The target is a cysteine-rich CPCC domain-containing protein from Escherichia fergusonii, possibly a single domain of it. The binder is a 125-residue nanobody.

Target sequence: MENNSSMSGIACNACGYLVFASKEDAFFEICPVCHWQNDGKTGDQYSSCNHATPNEYKKTEIFQKQIAQIVIKSKK

Starting nanobody: QVQLVESGGGSVQAGGSLRLSCAASGQTSSIDAMGWFRQAPGKEREGVAALRLSDGSTYYADSVKGRFTVSLDNAKNTVYLQMNSLKPEDTALYYCAAMEVRYYGGPPLYRKDYWGQGTQVTVSA

Modelled complex:
Amino acid sequence: MENNSSMSGIACNACGYLVFASKEDAFFEICPVCHWQNDGKTGDQYSSCNHATPNEYKKTEIFQKQIAQIVIKSKK
Amino acid sequence: QVQLVESGGGSVQAGGSLRLSCAASGQTSSIDAMGWFRQAPGKEREGVAALRLSDGSTYYADSVKGRFTVSLDNAKNTVYLQMNSLKPEDTALYYCAAMEVRYYGGPPLYRKDYWGQGTQVTVSA
Repeated sequence: MENNSSMSGIACNACGYLVFASKEDAFFEICPVCHWQNDGKTGDQYSSCNHATPNEYKKTEIFQKQIAQIVIKSKK
Repeated sequence: QVQLVESGGGSVQAGGSLRLSCAASGQTSSIDAMGWFRQAPGKEREGVAALRLSDGSTYYADSVKGRFTVSLDNAKNTVYLQMNSLKPEDTALYYCAAMEVRYYGGPPLYRKDYWGQGTQVTVSA
């Protein structure tokens, strides 16, 4: 249920958006915003799942495109 | 649909080991990841360990890292949780979950729609 994300949100380790409703929901989950798989890696920690660190991923064109789509949707 | 059958729970003393099994059957080709969760009395259910089937990537909660190992036997469609150096705080009902990518008119998400019945692990001091 995506309607409950405002209550206690848990952040994606890559984009920082509060996209998960609980620790259970966040566990190993794919971020609905930036598509990072949340495997506990932060900052400059390399994630074999994602083939990047979170900091590297945030610099990619695909990441920037995904974030831009959220900004557009939120202005509606 | 997917059915998950858990086994291997029981009672042990602190420092002991147990191995949980979760056999998956049904429409298993759609499963992208499998994981173990646990719920202790009075606490929220928490993730313990997970494994992505496509490449074997794993993730562990900090509280179990170095003590628990998740593994997959593809031939049997079975995920295992090897639990070593068990502590009383590991006492919980342990659930297996299967995660599918689902599309509900938006970006793909893992859904944790399939759960086992839970198997009790009790660790005495």

Numbering runs sequentially along each chain, not by an antibody scheme. The site on the target centers on loop residue F27 and the strand F28, E29 and I30. Around them lie helical E24 and D25, strand residues H35 and Q37, and loop residues including L18 to A21, P32, D39, G40 and C49.

At the start, the binder's CDR1 and CDR2 gather around target F28, CDR3 reaches from target D25 to H35, and framework F37, R45 and W115 surround target E24. All structures here are computed, so every effect on binding is a prediction rather than a measurement. Each step mutates the parent sequence, the best design up to that point.

## Step 1: R52M, Y59G, Y110H

As far as predicted binding goes, R52M with Y59G and Y110H is strongly detrimental. In the parent, CDR2 residue R52 hydrogen-bonds to target Q37 and the C49 backbone, while Y59 covers target F27, F28, D39 and G40. In CDR3, Y110 lies against target E29, I30 and Q37. The variant has no reliable pose, and the loss cannot be assigned to any one mutation.

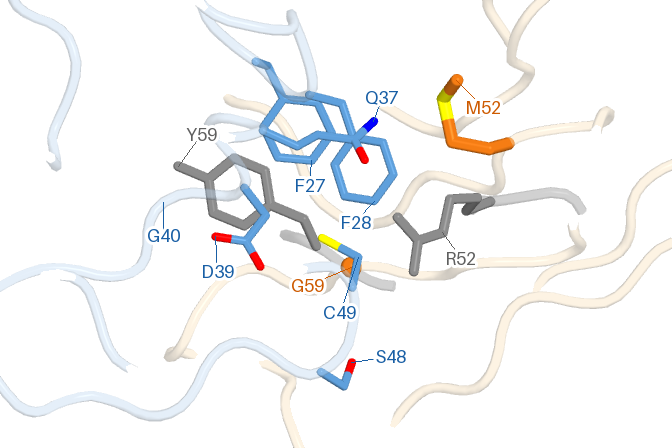
R52M and Y59G near target F27, F28, Q37 and C49, with old side chains gray, new ones orange and target residues blue. The close-ups each come from a single predicted structure, whose polar contacts are dashed; only those that persist from model to model count as bonds in the text.

## Step 2: Y110W

Carrying Y110W, the binder forms a modeled interaction weaker than that of the parent sequence. Besides its side-chain contacts, Y110 hydrogen-bonds through its backbone to target E29. Tryptophan remains aromatic, but its larger ring may not fit the same space, and its placement is uncertain.

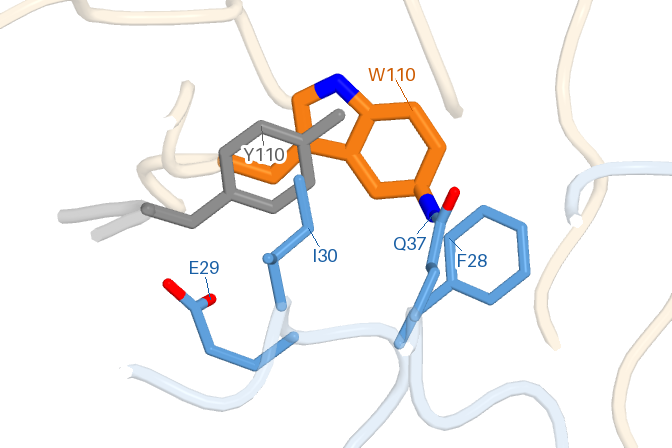
Y110W beside target F28, E29, I30 and Q37.

## Step 3: K112Q

The K112Q variant's predicted grip on the target is looser than before. K112, in CDR3, forms a salt bridge with target E29 and a hydrogen bond to the D25 backbone. No dependable pose emerges, but glutamine is shorter and uncharged, which suggests that this acidic patch favors a cation.

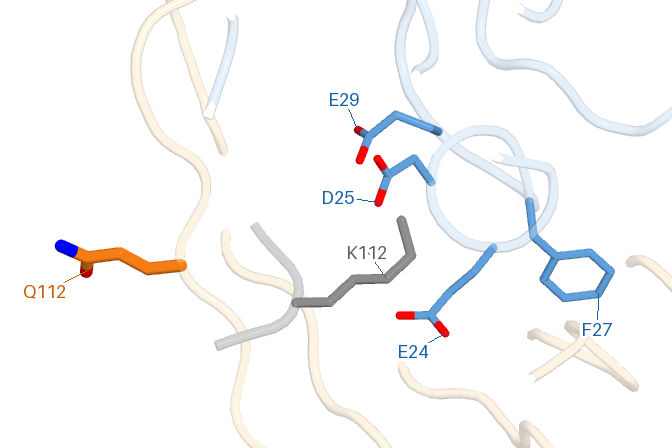
K112Q laid onto the parent pose, near target E24, D25, F27 and E29.

## Step 4: L109I

Variant L109I shows a computed loss in affinity. L109, in CDR3, rests against target P32. Isoleucine is equally hydrophobic but branches nearer the backbone, which might disturb the loop, though the complex is too uncertain to confirm this.

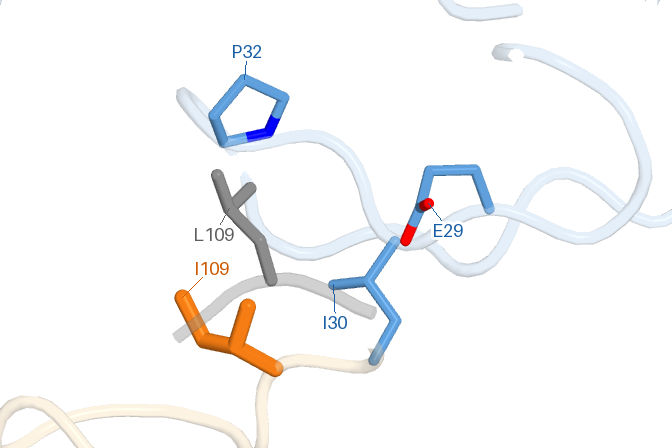
L109I laid onto the parent pose, near target E29, I30 and P32.

## Step 5: R52D

Relative to the parent sequence, R52D is predicted to bind far worse. Arginine lies along target F28 and C49 and donates hydrogen bonds at its tip. Aspartate is short, negative and a poor donor, so it plausibly serves neither role. The variant finds no settled position.

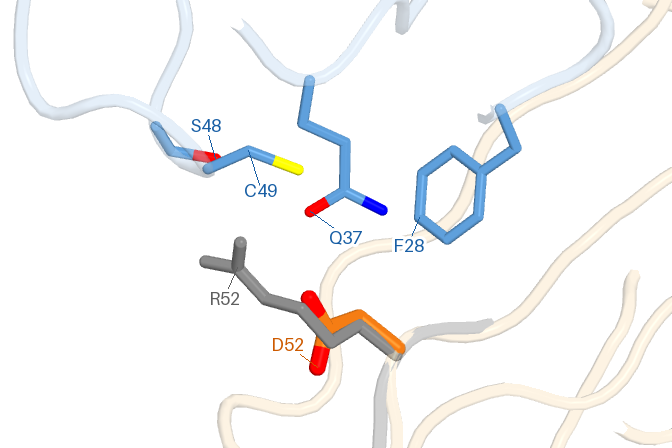
R52D laid onto the parent pose, near target F28, Q37, S48 and C49.

## Step 6: A50V, R52W, L109T

For modeled binding, the combination of A50V, R52W and L109T is detrimental. It enlarges the CDR2 alanine touching target F28, removes the arginine bonded to target Q37 and C49, and puts a polar residue where leucine meets target P32. With no trustworthy pose, these effects cannot be separated.

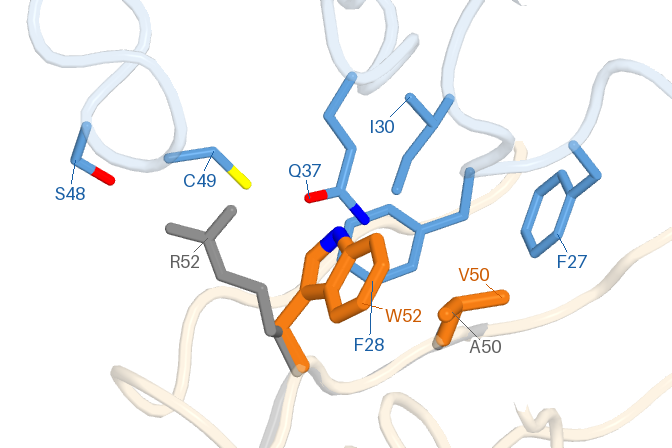
R52W and A50V laid onto the parent pose, near target F27, F28, Q37 and C49.

## Step 7: R52W

With R52W alone, the predicted interaction is weaker than the parent's. This mutation is therefore enough to cause a loss without the other two from step 6. Tryptophan could cover target F28, but its single ring NH is unlikely to replace both of arginine's hydrogen bonds. Its docking remains unresolved.

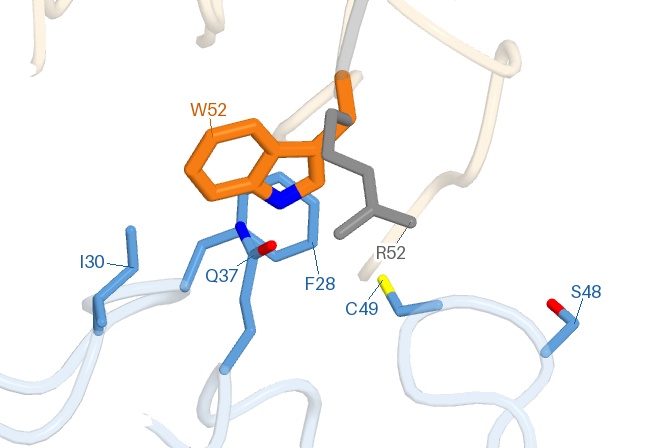
R52W laid onto the parent pose, near target F28, I30, Q37 and C49.

## Step 8: R52F

The R52F variant's expected grip is much looser than before, and no convincing complex forms. Phenylalanine has no side-chain donor for target Q37 or the C49 backbone. Taken together, the mutations at binder position 52 suggest that a long reach ending in hydrogen-bond donors matters more than hydrophobic bulk.

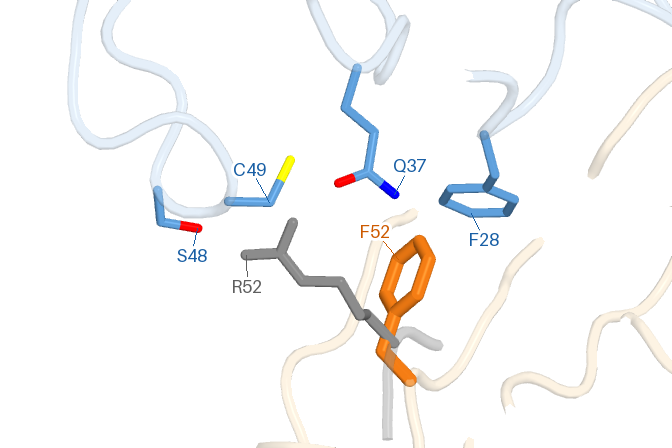
R52F beside target F28, Q37, S48 and C49.

## Step 9: Y103R

Variant Y103R shows a predicted gain in affinity. Neither side chain at this CDR3 position holds a steady target contact, but the pose shifts. Binder R102 gains a salt bridge with target E29, and Y110 meets target P32, while P107 leaves target P32 and H35 and L109 leaves P32. The benefit seems indirect, perhaps arising from loop rearrangement or extra positive charge near an acidic site. Y103R joins the parent sequence.

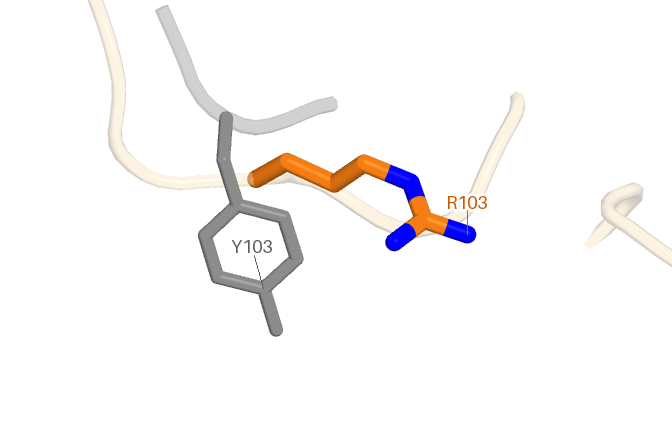
Y103R, with no target residue close enough to be drawn.

## Step 10: L109F

Relative to the new parent sequence, L109F is expected to bind worse. L109 now has no steady target contact, and phenylalanine only grazes target E29 and I30. The pose shifts again: binder Y110 regains target I30 and its backbone hydrogen bond to E29 but loses P32, and the R102 salt bridge disappears. Undoing these recent gains may explain the decline.

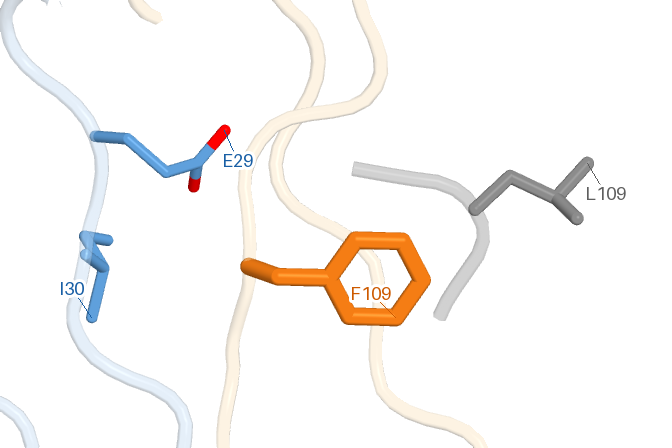
L109F near target E29 and I30, with the old binder laid onto the new pose.

## Step 11: Y59W

In terms of computed binding, Y59W is highly detrimental. The tyrosine fits against both the aromatic target pair F27 and F28 and the D39–G40 loop. Tryptophan may be too broad for that space, although no credible pose is available to show a clash.

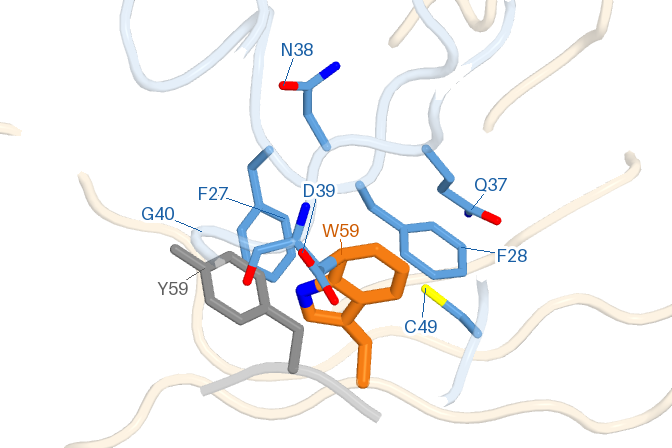
Y59W beside target F27, F28, D39 and G40.

## Step 12: A50V, S57A, R111Y

Carrying A50V, S57A and R111Y, the binder is predicted to interact far more weakly than the parent sequence. A50 now touches both target F27 and F28, S57 in CDR2 meets target C49, and R111 in CDR3 brushes target D25. Crowding at the phenylalanines or the lost positive charge could contribute, but the variant cannot be placed reliably and no mutation is isolated.

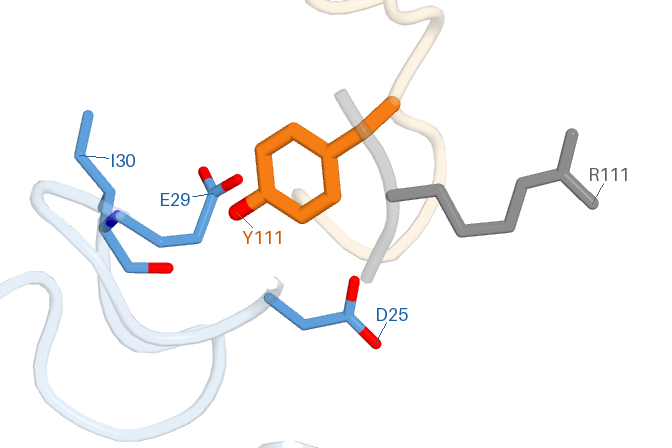
R111Y laid onto the parent pose, near target D25, E29 and I30.

## Step 13: P108F

The P108F variant's modeled grip is tighter than before. The CDR3 proline only skims target P32, whereas phenylalanine settles against target V19. Binder K112 also gains contact with target D25. The ring likely buries additional hydrophobic surface, and removing proline may free the loop to adjust. P108F is carried forward alongside Y103R.

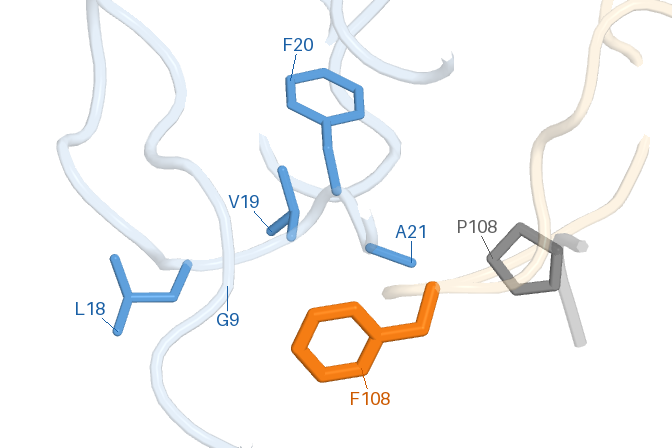
P108F near target L18, V19, F20 and A21, with the old binder laid onto the new pose.

## Step 14: Y59I

Variant Y59I shows a large predicted loss in affinity, with no well-defined pose. Isoleucine is hydrophobic but lacks the flat ring that spans from target F27 and F28 to D39 and G40. Since tryptophan also fares badly, the position appears to select for both shape and size.

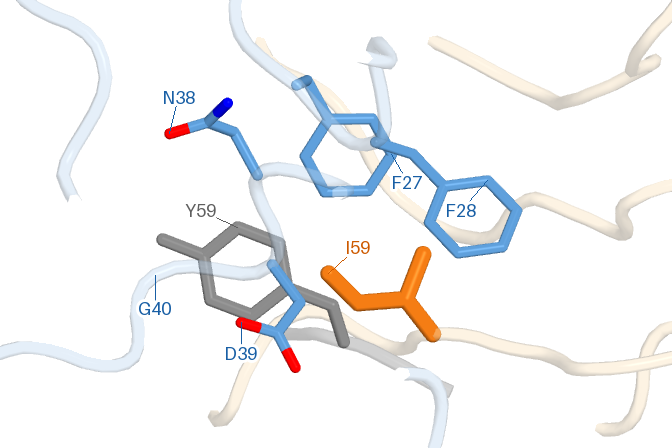
Y59I beside target F27, F28, D39 and G40.

## Step 15: L51N, G106R, Y110H

Relative to the parent sequence, L51N with G106R and Y110H is predicted to bind much worse. CDR2 position 51 keeps its marginal touch on target F28, while CDR3 position 106 loses its faint one on target P32. H110 retains target P32 but gives up E29, which binder M99 now contacts. Binder A50 also loses target F27, and K112 no longer rests against target D25. The interface appears to loosen in several places, with no single mutation identifiable as the cause.

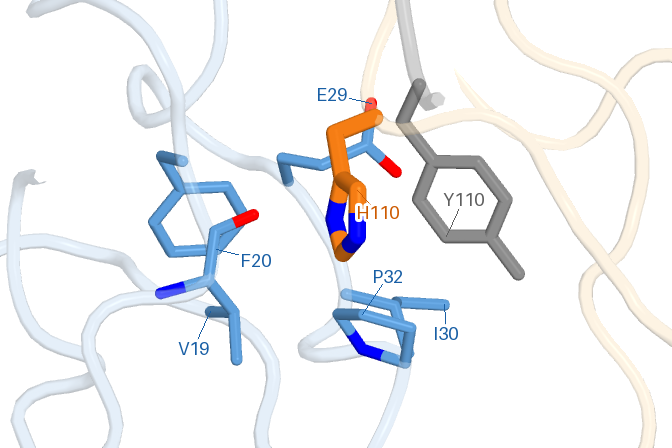
Y110H beside target V19, F20, E29, I30 and P32.

## Step 16: Y59H, R102N, Y110K

As far as expected binding goes, Y59H with R102N and Y110K is detrimental. H59 keeps target F27, F28 and D39 and adds a hydrogen bond to the D39 backbone, though it loses G40. N102 abandons the salt bridge with target E29, and K110 trades target E29 and P32 for a glancing contact with D25. The CDR3 losses are a plausible cause, but histidine's own effect remains unknown.

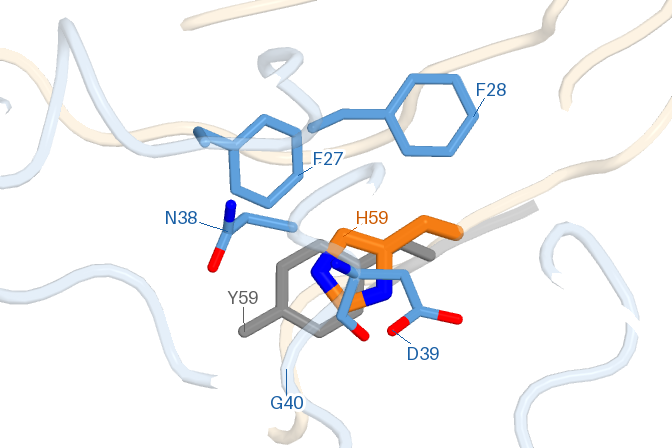
Y59H beside target F27, F28, N38, D39 and G40.

## Step 17: Y110R

With Y110R, the computed interaction is far weaker than the parent's, and the binder has no secure placement. Y110 lies against target E29 and P32. Arginine might seem suited to the glutamate, but binder R102 and K112 already pair with it. The results at position 110 suggest that a ring of tyrosine's dimensions is more useful than added charge or bulk.

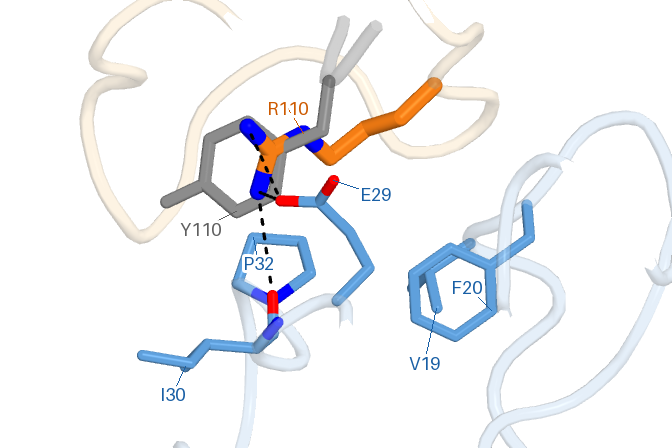
Y110R beside target V19, F20, E29, I30 and P32.

## Step 18: A50L

The A50L variant's predicted grip is much looser than before. Alanine's methyl group already reaches target F27 and F28, so leucine probably overfills the space, though the pose is too doubtful to show it. Both losing combinations containing A50V are consistent with this reading.

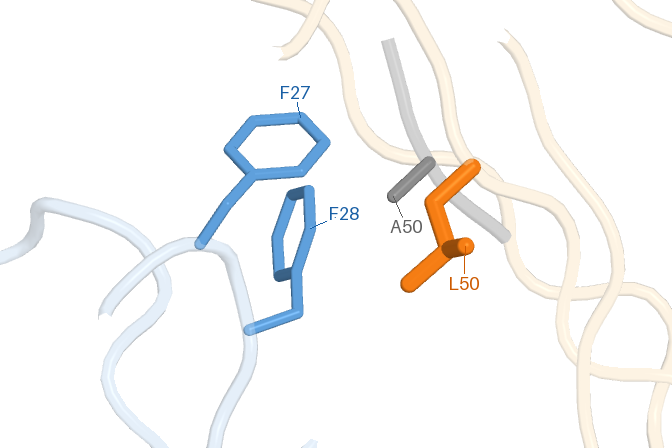
A50L beside target F27 and F28.

## Step 19: A33Q, Y104S, L109F

The variant with A33Q, Y104S and L109F shows a modeled gain in affinity. In CDR1, Q33 keeps alanine's contact with target F28. In CDR3, S104 lightly touches target H35 and Q66, where tyrosine had no steady partner. F109, replacing an unengaged leucine, lies against target V19, F20 and A21 and forms a backbone-to-backbone hydrogen bond with V19.

These are the clearest new contacts, but the gain belongs to all three mutations, which are kept. L109F alone lowered predicted binding in step 10, so its value seems to depend on its neighbors, possibly F108 or S104.

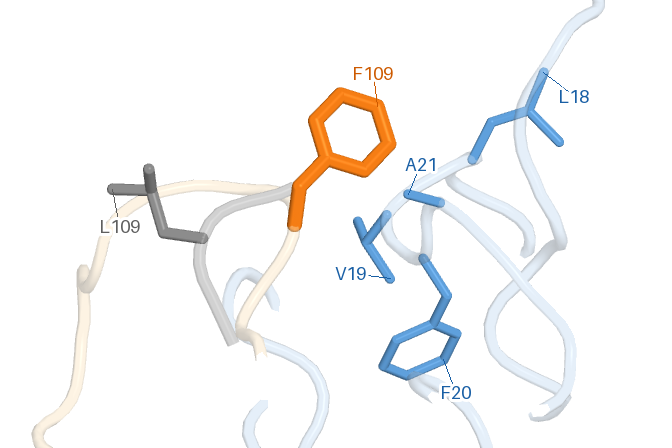
L109F beside target L18, V19, F20 and A21.

## The resulting design

The best design carries A33Q, Y103R, Y104S, P108F and L109F. It is predicted to bind far better than the starting nanobody, and its interface is modeled with confidence.

Final sequence: QVQLVESGGGSVQAGGSLRLSCAASGQTSSIDQMGWFRQAPGKEREGVAALRLSDGSTYYADSVKGRFTVSLDNAKNTVYLQMNSLKPEDTALYYCAAMEVRRSGGPFFYRKDYWGQGTQVTVSA

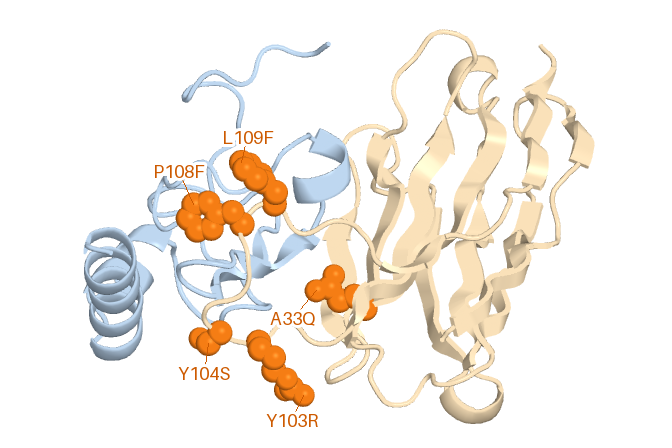
The final complex, with the target pale blue, the binder pale orange and side chains that differ from the start as orange spheres.

## What the target wants

Around target F27 and F28, the predictions favor a closely fitted binder surface: a small alanine at 50, tyrosine at 59, and arginine at 52 to hydrogen-bond with target Q37 and the C49 backbone. They disfavor leucine at 50, acidic or aromatic residues at 52, and tryptophan or isoleucine at 59.

At the target's acidic residues, the models favor positive partners. Binder R102 and K112 pair with target E29, and R111 with D25, while neutral glutamine at 112 weakens predicted binding. Framework R45 pairs with target E24, flanked by F37 and W115, although these three were never varied. Arginine is also favored at binder position 103, apparently indirectly. Added charge is not favored everywhere: position 110, against target E29 and P32, prefers tyrosine to arginine or tryptophan.

Finally, the predictions favor aromatic coverage of the target's V19 to A21 stretch, with binder F108 against V19 and V33, and F109 adding side-chain contacts and a backbone hydrogen bond. F109 is supported only in the final combination, so it is best judged together with the rest of its loop.